Target, an Ig-like domain-containing protein from a chordate: MIFCYIFTGDVRQFSEFYFANEPQDMTVERDVPTMFNCMAIGNPKPTIEWKKDGTFLNLFGEMRRSILNNGSLRFSNIIHNKNEKPDEGLYQCVASVDSLGTIVSRMARLQVACKYISYSSNYGLMLDE

Starting nanobody (VHH): EVQLVESGGGVVQPGRSLRLSCAASGFTVSSSLMHWVRQAPGKGLEWIGNIRAVGTTEYNPSLKSLVTISRDDSTNTLYLQMNSLRAEDTAIYYCARQEGDDYGDGRDPVSWGKGTLVTVSS

This is the structural model for those sequences.
């Protein structure tokens, strides 16, 4: 819990500004929906944005990923294939209150599960099916 | 009620500079993710750039050297500075506020202004 100090004239005020819920590491399968949770408490209500690998996500005009009103980052599906792996990485929730500044969450890793290898007998060197 | 009103458009000569304004009401610009977008005649929408609540900006790489986005918290106004204007910059310019996804269905809830026309004519 991180408390921010604001001085307004001769009046000393405490304003609470912290993450009530931070994103956690996760391992997911490709082509499924998933979500990173984030909730920040503050007055006025904090604005939530997201970074991936140190860079703010630009979600303008995008339908697959969105930031929900509660601050969580939603994926309608995870993309992961031999040509592109755009979703794996380190994610961080960024909360801002204009009068108090900006706080950042812990880093949370998204990993995509490896392809399963099925063995039907003694020898399964290559993936099939 | 959320309202966005663009202004500052008009006819300008090539090579000149122009600053567009977006006056906002019903919300605080400095606490919002704000975008500038343009639409040239007969073309689709082209994203120009944004300014985030934290104050950082991002620009379309093809326009980065020509534009600057800023805001004035005291007047709740978003600005787009455009330099070295060319005929291809003729377009309707919109400001937009990106809001949270209320339904969680991937629709990007965006509040749009009505636009201001910029015509670059020699």
């Amino acid at each position: 819990m991180i408390f921010c100090y604001i001085f307004t004239g001769d009046v000393r005020q405490f304003s609470e500004f912290y993450f009530a819920n931070e994103p956690q590491d996760m391992t997911v399968e490709r082509d499924v929906p998933t979500m990173f949770n984030c909730m920040a408490i503050g007055n006025p209500k904090p604005t939530i944005e997201w970074k991936k690998d140190g860079t703010f996500l630009n979600l303008f005009g995008e339908m697959r990923r969105s930031i929900l009103n509660n601050g969580s980052l939603r994926f309608s599906n995870i993309i992961h294939n031999k040509n592109e792996k755009p979703d794996e990485g380190l994610y961080q929730c960024v909360a801002s209150v204009d009068s108090l500044g900006t706080i950042v969450s812990r880093m949370a890793r998204l990993q995509v599960a490896c392809k399963y290898i099925s063995y039907s007998s003694n020898y399964g060197l290559m993936l099939d099916e | 009620e959320v309202q966005l009103v663009e202004s500052g458009g008009g006819v300008v000569q090539p090579g000149r500079s122009l600053r567009l304004s977006c006056a906002a009401s019903g919300f605080t610009v400095s606490s919002s993710l704000m975008h500038w977008v343009r639409q040239a005649p007969g073309k689709g929408l082209e994203w120009i750039g944004n300014i985030r609540a934290v104050g950082t900006t991002e620009y379309n790489p093809s326009l980065k050297s020509l534009v600057t986005i800023s805001r004035d918290d005291s007047t709740n106004t978003l600005y787009l500075q455009m330099n070295s204007l060319r005929a291809e910059d003729t377009a309707i310019y919109y400001c937009a506020r990106q809001e949270g996804d209320d339904y969680g269905d991937g629709r990007d809830p965006v509040s749009w202004g009505k636009g201001t026309l910029v015509t670059v004519s020699s």

The site combined strands and loops of the target. Its Phe60 lay against the nanobody's His35, Val37, Trp47, Val110 and Trp112. CDR1 reached target Thr47 and Asp98, CDR2 covered Glu49 and Phe56, and CDR3 met Ser66 through Asn69 and Arg74. Residues are numbered sequentially along each chain, not by an antibody scheme. All structures and binding effects described here were computed, not measured.

In round 1, V54I+D101E was predicted to diminish binding sharply relative to the starting design. In CDR2, Val54 had rested against target Phe56 and Thr102. In CDR3, Asp101 had hydrogen-bonded to target Ser66, paired backbones with Ile67, touched Leu68 and formed a salt bridge with Arg74. Each mutation added a carbon, possibly disturbing a close fit, but the variant could not be placed reliably and neither change could be blamed alone.

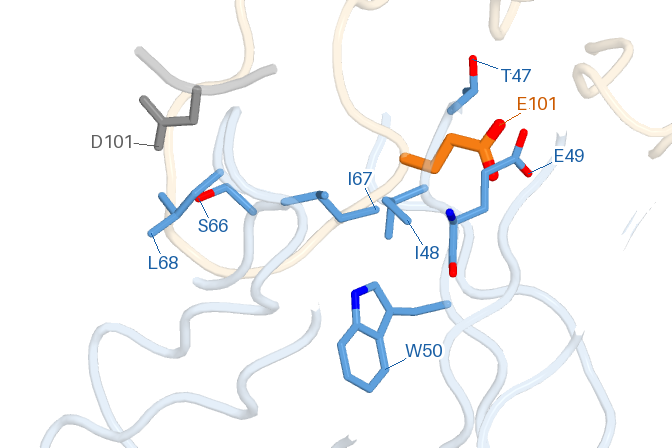
D101E overlaid on the earlier pose near target Ser66, Ile67 and Leu68, with the old side chain gray, the new one orange and target residues blue. Dashes in these pictures mark polar contacts in a single prediction; the discussion ignores those that don't recur across predictions.

Round 2 tried E58D, which scored far below the starting design. The mutation kept the charge of CDR2's Glu58 but shortened its reach. Glu58 had no persistent target contact and the variant had no dependable pose, so the contacts left the loss unexplained.

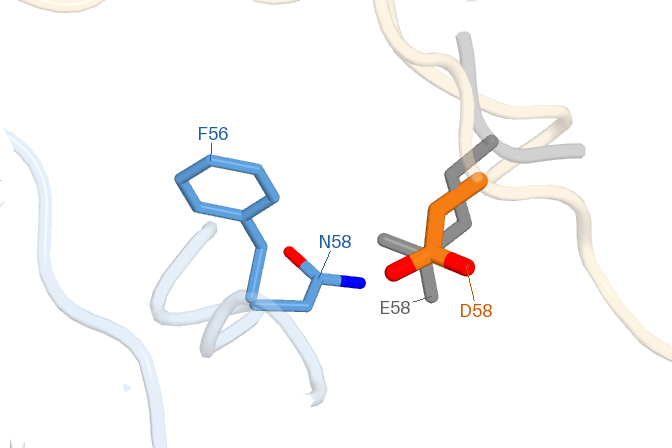
E58D with target Phe56 and Asn58.

With L33T in round 3, predicted affinity fell steeply. Leu33 in CDR1 had only grazed target Glu49, yet the smaller, polar threonine left the binding orientation uncertain. Leucine may have supported the surrounding nanobody loops.

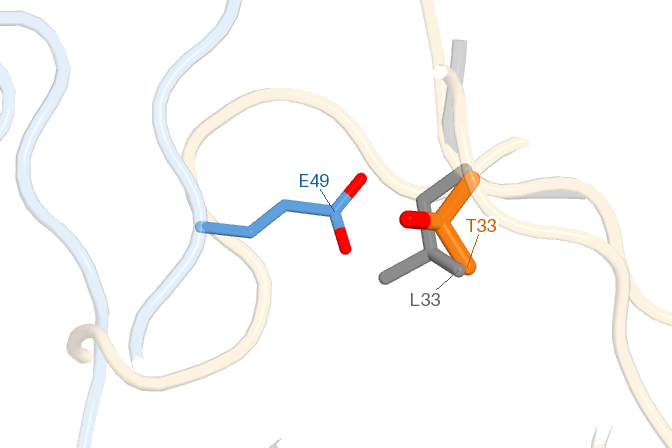
L33T superimposed on the earlier pose beside target Glu49.

In round 4, E58Q was expected to hurt binding badly. Glutamine preserved roughly the size of glutamate while removing its charge, and no convincing complex emerged. Together with E58D, this suggested that both length and charge mattered, perhaps indirectly.

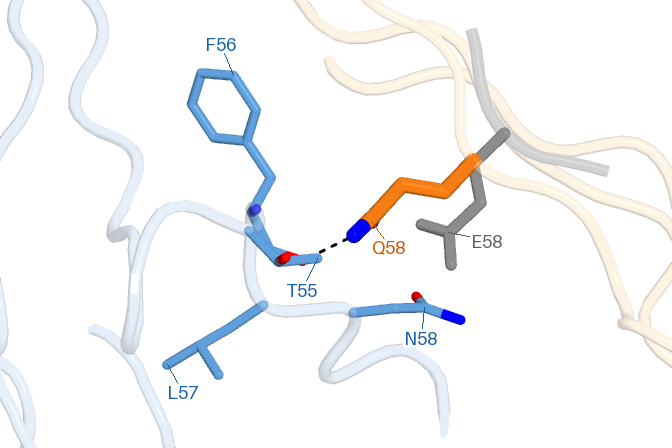
E58Q with target Thr55 through Asn58.

The L33F variant of round 5 was predicted to bind much more weakly. An aromatic ring replaced the leucine near target Glu49, and the nanobody found no clear placement. With both a smaller and a larger residue disfavored, position 33 appeared to need leucine's shape.

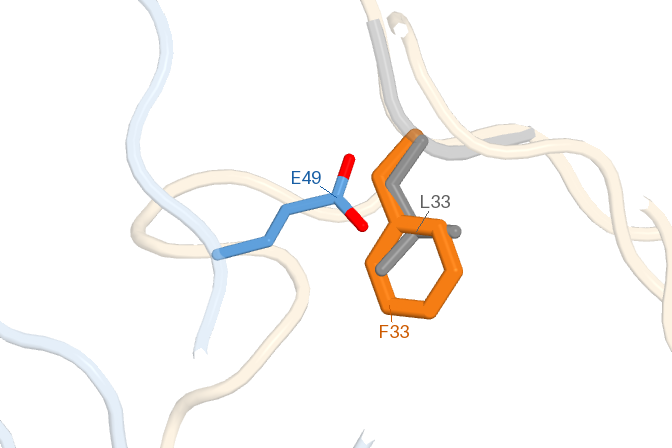
L33F laid over the earlier pose next to target Glu49.

Round 6 combined H35V+E58L and scored far below the starting design, which remained the running best. Valine removed the CDR1 histidine ring that had touched target Phe60, while leucine removed the charge at binder position 58. Either could have contributed, and there was no trustworthy pose to inspect.

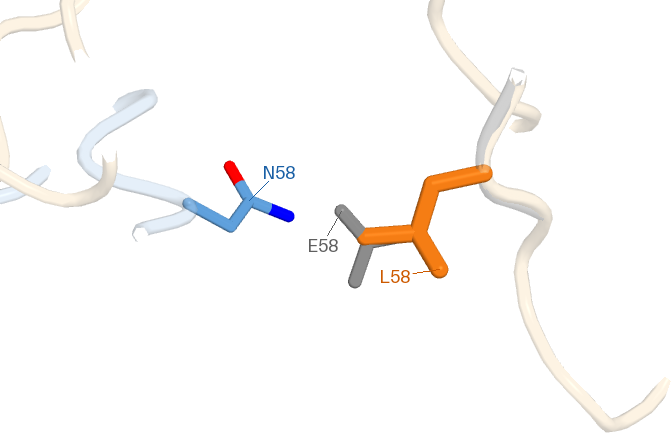
E58L overlaid on the earlier pose near target Asn58.

In round 7, S31M was predicted to boost binding and became the running best. Ser31 in CDR1 had hydrogen-bonded through its backbone to target Thr47. Methionine kept that bond and added packing against target Val97 and Asp98. Its long, flexible, nonpolar side chain probably helped by covering surface that serine could not reach.

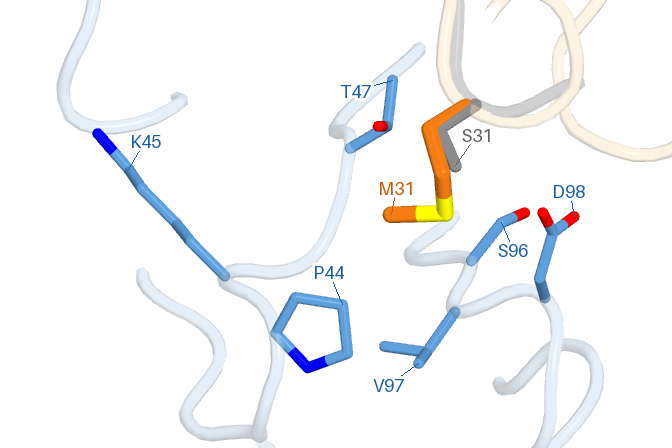
S31M with target Pro44, Thr47, Val97 and Asp98.

Round 8 added P109S, and predicted affinity rose, so it was carried forward with Met31. Neither proline nor serine at this CDR3 position made lasting contact with the target, and the backbone hydrogen bond from binder Ala53 to target Glu49 disappeared. The contacts did not explain the gain, although releasing proline's backbone constraint might have let the loop settle better.

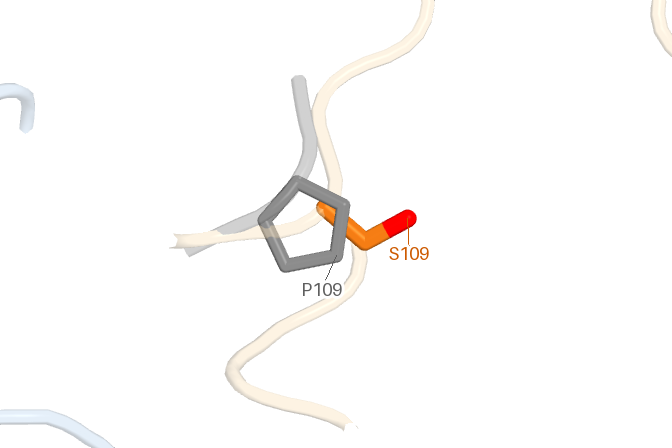
P109S, with no target residue near enough to draw.

D101N, in round 9, scored below the running best. The neutral asparagine lost the salt bridge to target Arg74, along with the contacts to Ser66, Ile67 and Leu68. It made backbone hydrogen bonds to target Asn69 instead, and binder Asp102 gained packing there. These apparently did not compensate, suggesting that the negative charge helped hold CDR3 along the target strand.

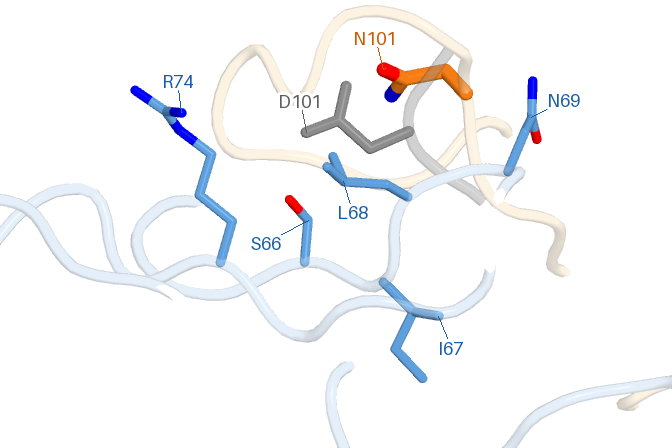
D101N with target Ser66 through Asn69 and Arg74.

In round 10, R52N was predicted to diminish binding greatly. Arg52 in CDR2 had lain against target Glu49 and Phe56, forming a salt bridge with the former and a hydrogen bond to the backbone of target Leu57. Asparagine was probably too short to cover this patch, though the variant's pose was too uncertain to confirm that.

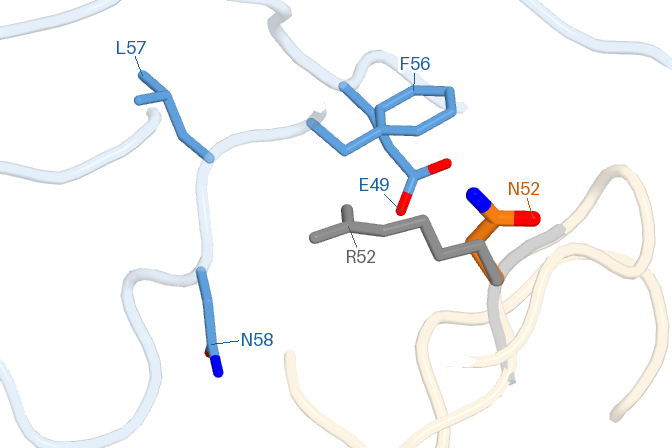
R52N superimposed on the earlier pose with target Glu49, Phe56, Leu57 and Asn58.

Round 11 tested M31S+D101E, and predicted affinity fell sharply. Restoring serine gave up the packing on target Val97 and Asp98, undoing an earlier gain. Glu101 retained aspartate's contacts and added backbone hydrogen bonds to target Asn69, so extra bonds did not guarantee a better design. The longer acid may have introduced strain, but it was never tested alone.

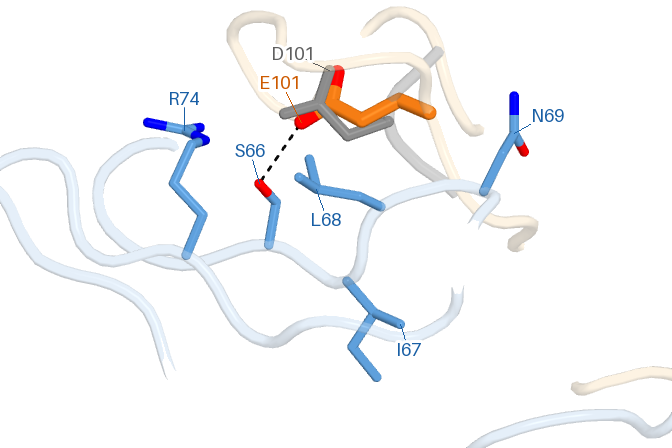
D101E with target Ser66 through Asn69 and Arg74.

The V54P+G100F pair in round 12 was expected to hurt binding severely. Proline restricted the backbone where Val54 had met target Phe56 and Thr102, and phenylalanine added bulk where CDR3's Gly100 had just brushed target Ile67. Either might have distorted its loop, but no reliable binding mode was found.

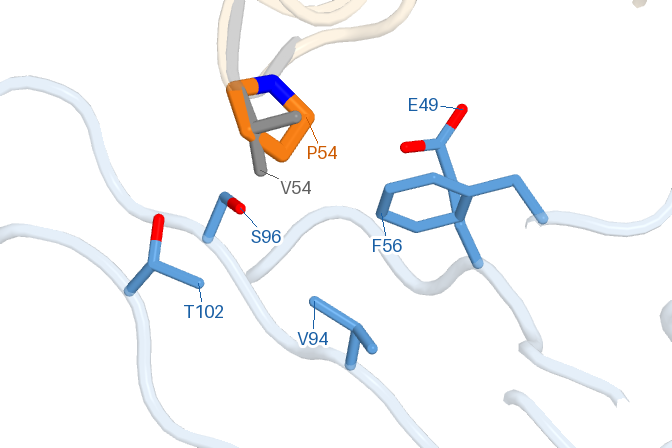
V54P with target Glu49, Phe56 and Thr102.

In round 13, R52Y+T56S was predicted to bind more tightly and became the running best. Tyr52 gave up arginine's salt bridge and its hydrogen bond to target Leu57, but still covered Glu49 and Phe56. Binder Ser56 settled against target Phe56, which threonine had scarcely reached. Elsewhere, the backbones of binder Ala53 and Val54 gained hydrogen bonds to target Glu49, and Met31 reached target Pro44. An aromatic ring with a smaller neighbor may have seated CDR2 more snugly, though neither mutation could be credited separately.

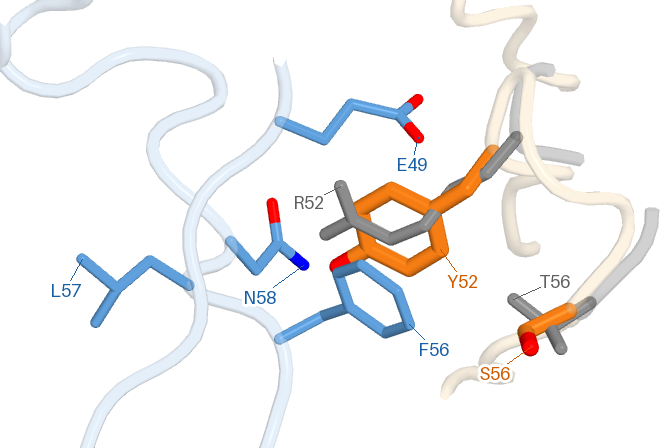
R52Y+T56S with target Glu49, Phe56, Leu57 and Asn58.

Round 14 introduced Y52K+V54Y, which scored far below the running best. Lysine offered a positive charge near target Glu49 but lacked the flat face shared by tyrosine and arginine. Tyrosine at binder position 54 may also have crowded target Phe56 and Thr102. Without a credible pose, both explanations stayed tentative.

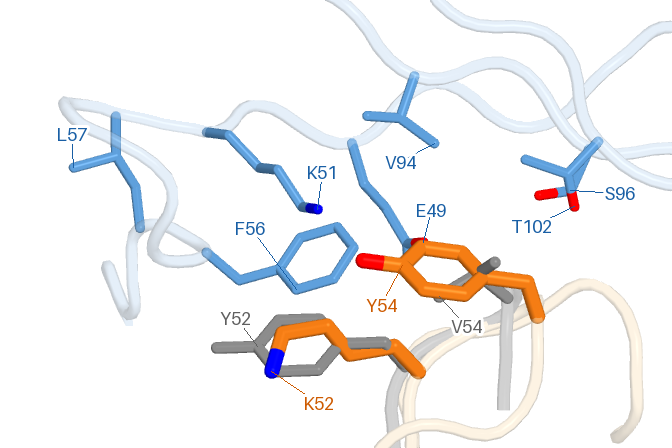
Y52K+V54Y laid over the earlier pose with target Glu49, Lys51, Phe56 and Thr102.

With V54N in round 15, the nanobody was predicted to bind far more weakly. Val54 had bonded to target Glu49 through its backbone while nestling against Phe56 and Thr102. The variant had no well-defined placement, plausibly because a polar amide is costly to bury where a nonpolar side chain had fitted.

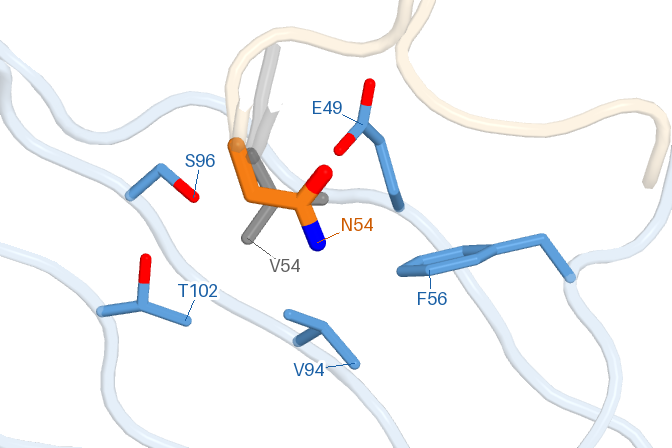
V54N overlaid on the earlier pose with target Glu49, Phe56 and Thr102.

The best design overall came from round 13 and carried S31M+R52Y+T56S+P109S. It scored far above the starting nanobody, and its interface was modelled with confidence.

Final sequence: EVQLVESGGGVVQPGRSLRLSCAASGFTVSMSLMHWVRQAPGKGLEWIGNIYAVGSTEYNPSLKSLVTISRDDSTNTLYLQMNSLRAEDTAIYYCARQEGDDYGDGRDSVSWGKGTLVTVSS

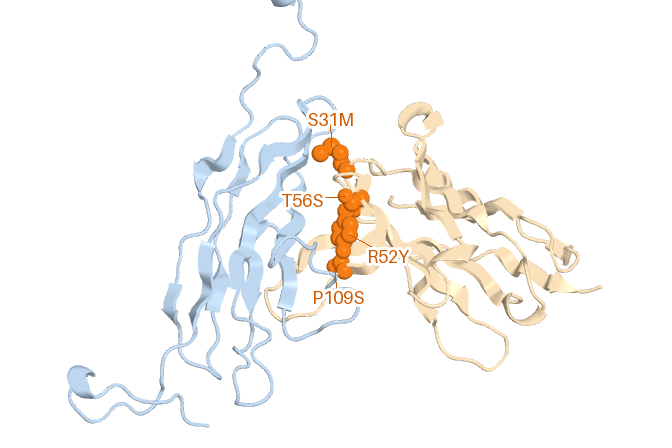
The whole final complex, with the target pale blue, the binder pale orange and the side chains that differ from the start as orange spheres.

Against this target, the predictions favored a long nonpolar side chain at binder position 31, reaching target Pro44 and Asp98. Around target Glu49 and Phe56, they favored a broad Tyr52 paired with a small Ser56, plus a compact, hydrophobic Val54. Aspartate was preferred at binder position 101, linking the target's Ser66 to Leu68 strand with Arg74. Target Phe60 stayed enclosed by binder His35, Val37, Trp47, Val110 and Trp112, although most of these were never varied.

Among binder positions with little initial contact, the predictions favored serine over proline at 109 and keeping Leu33 and Glu58, the latter touching target Asn58 in the final model. They argued against a short polar residue at 52, a polar one at 54 and loss of the charge at 101. Larger residues or proline at 54 also looked unfavorable, but that evidence came only from paired mutations.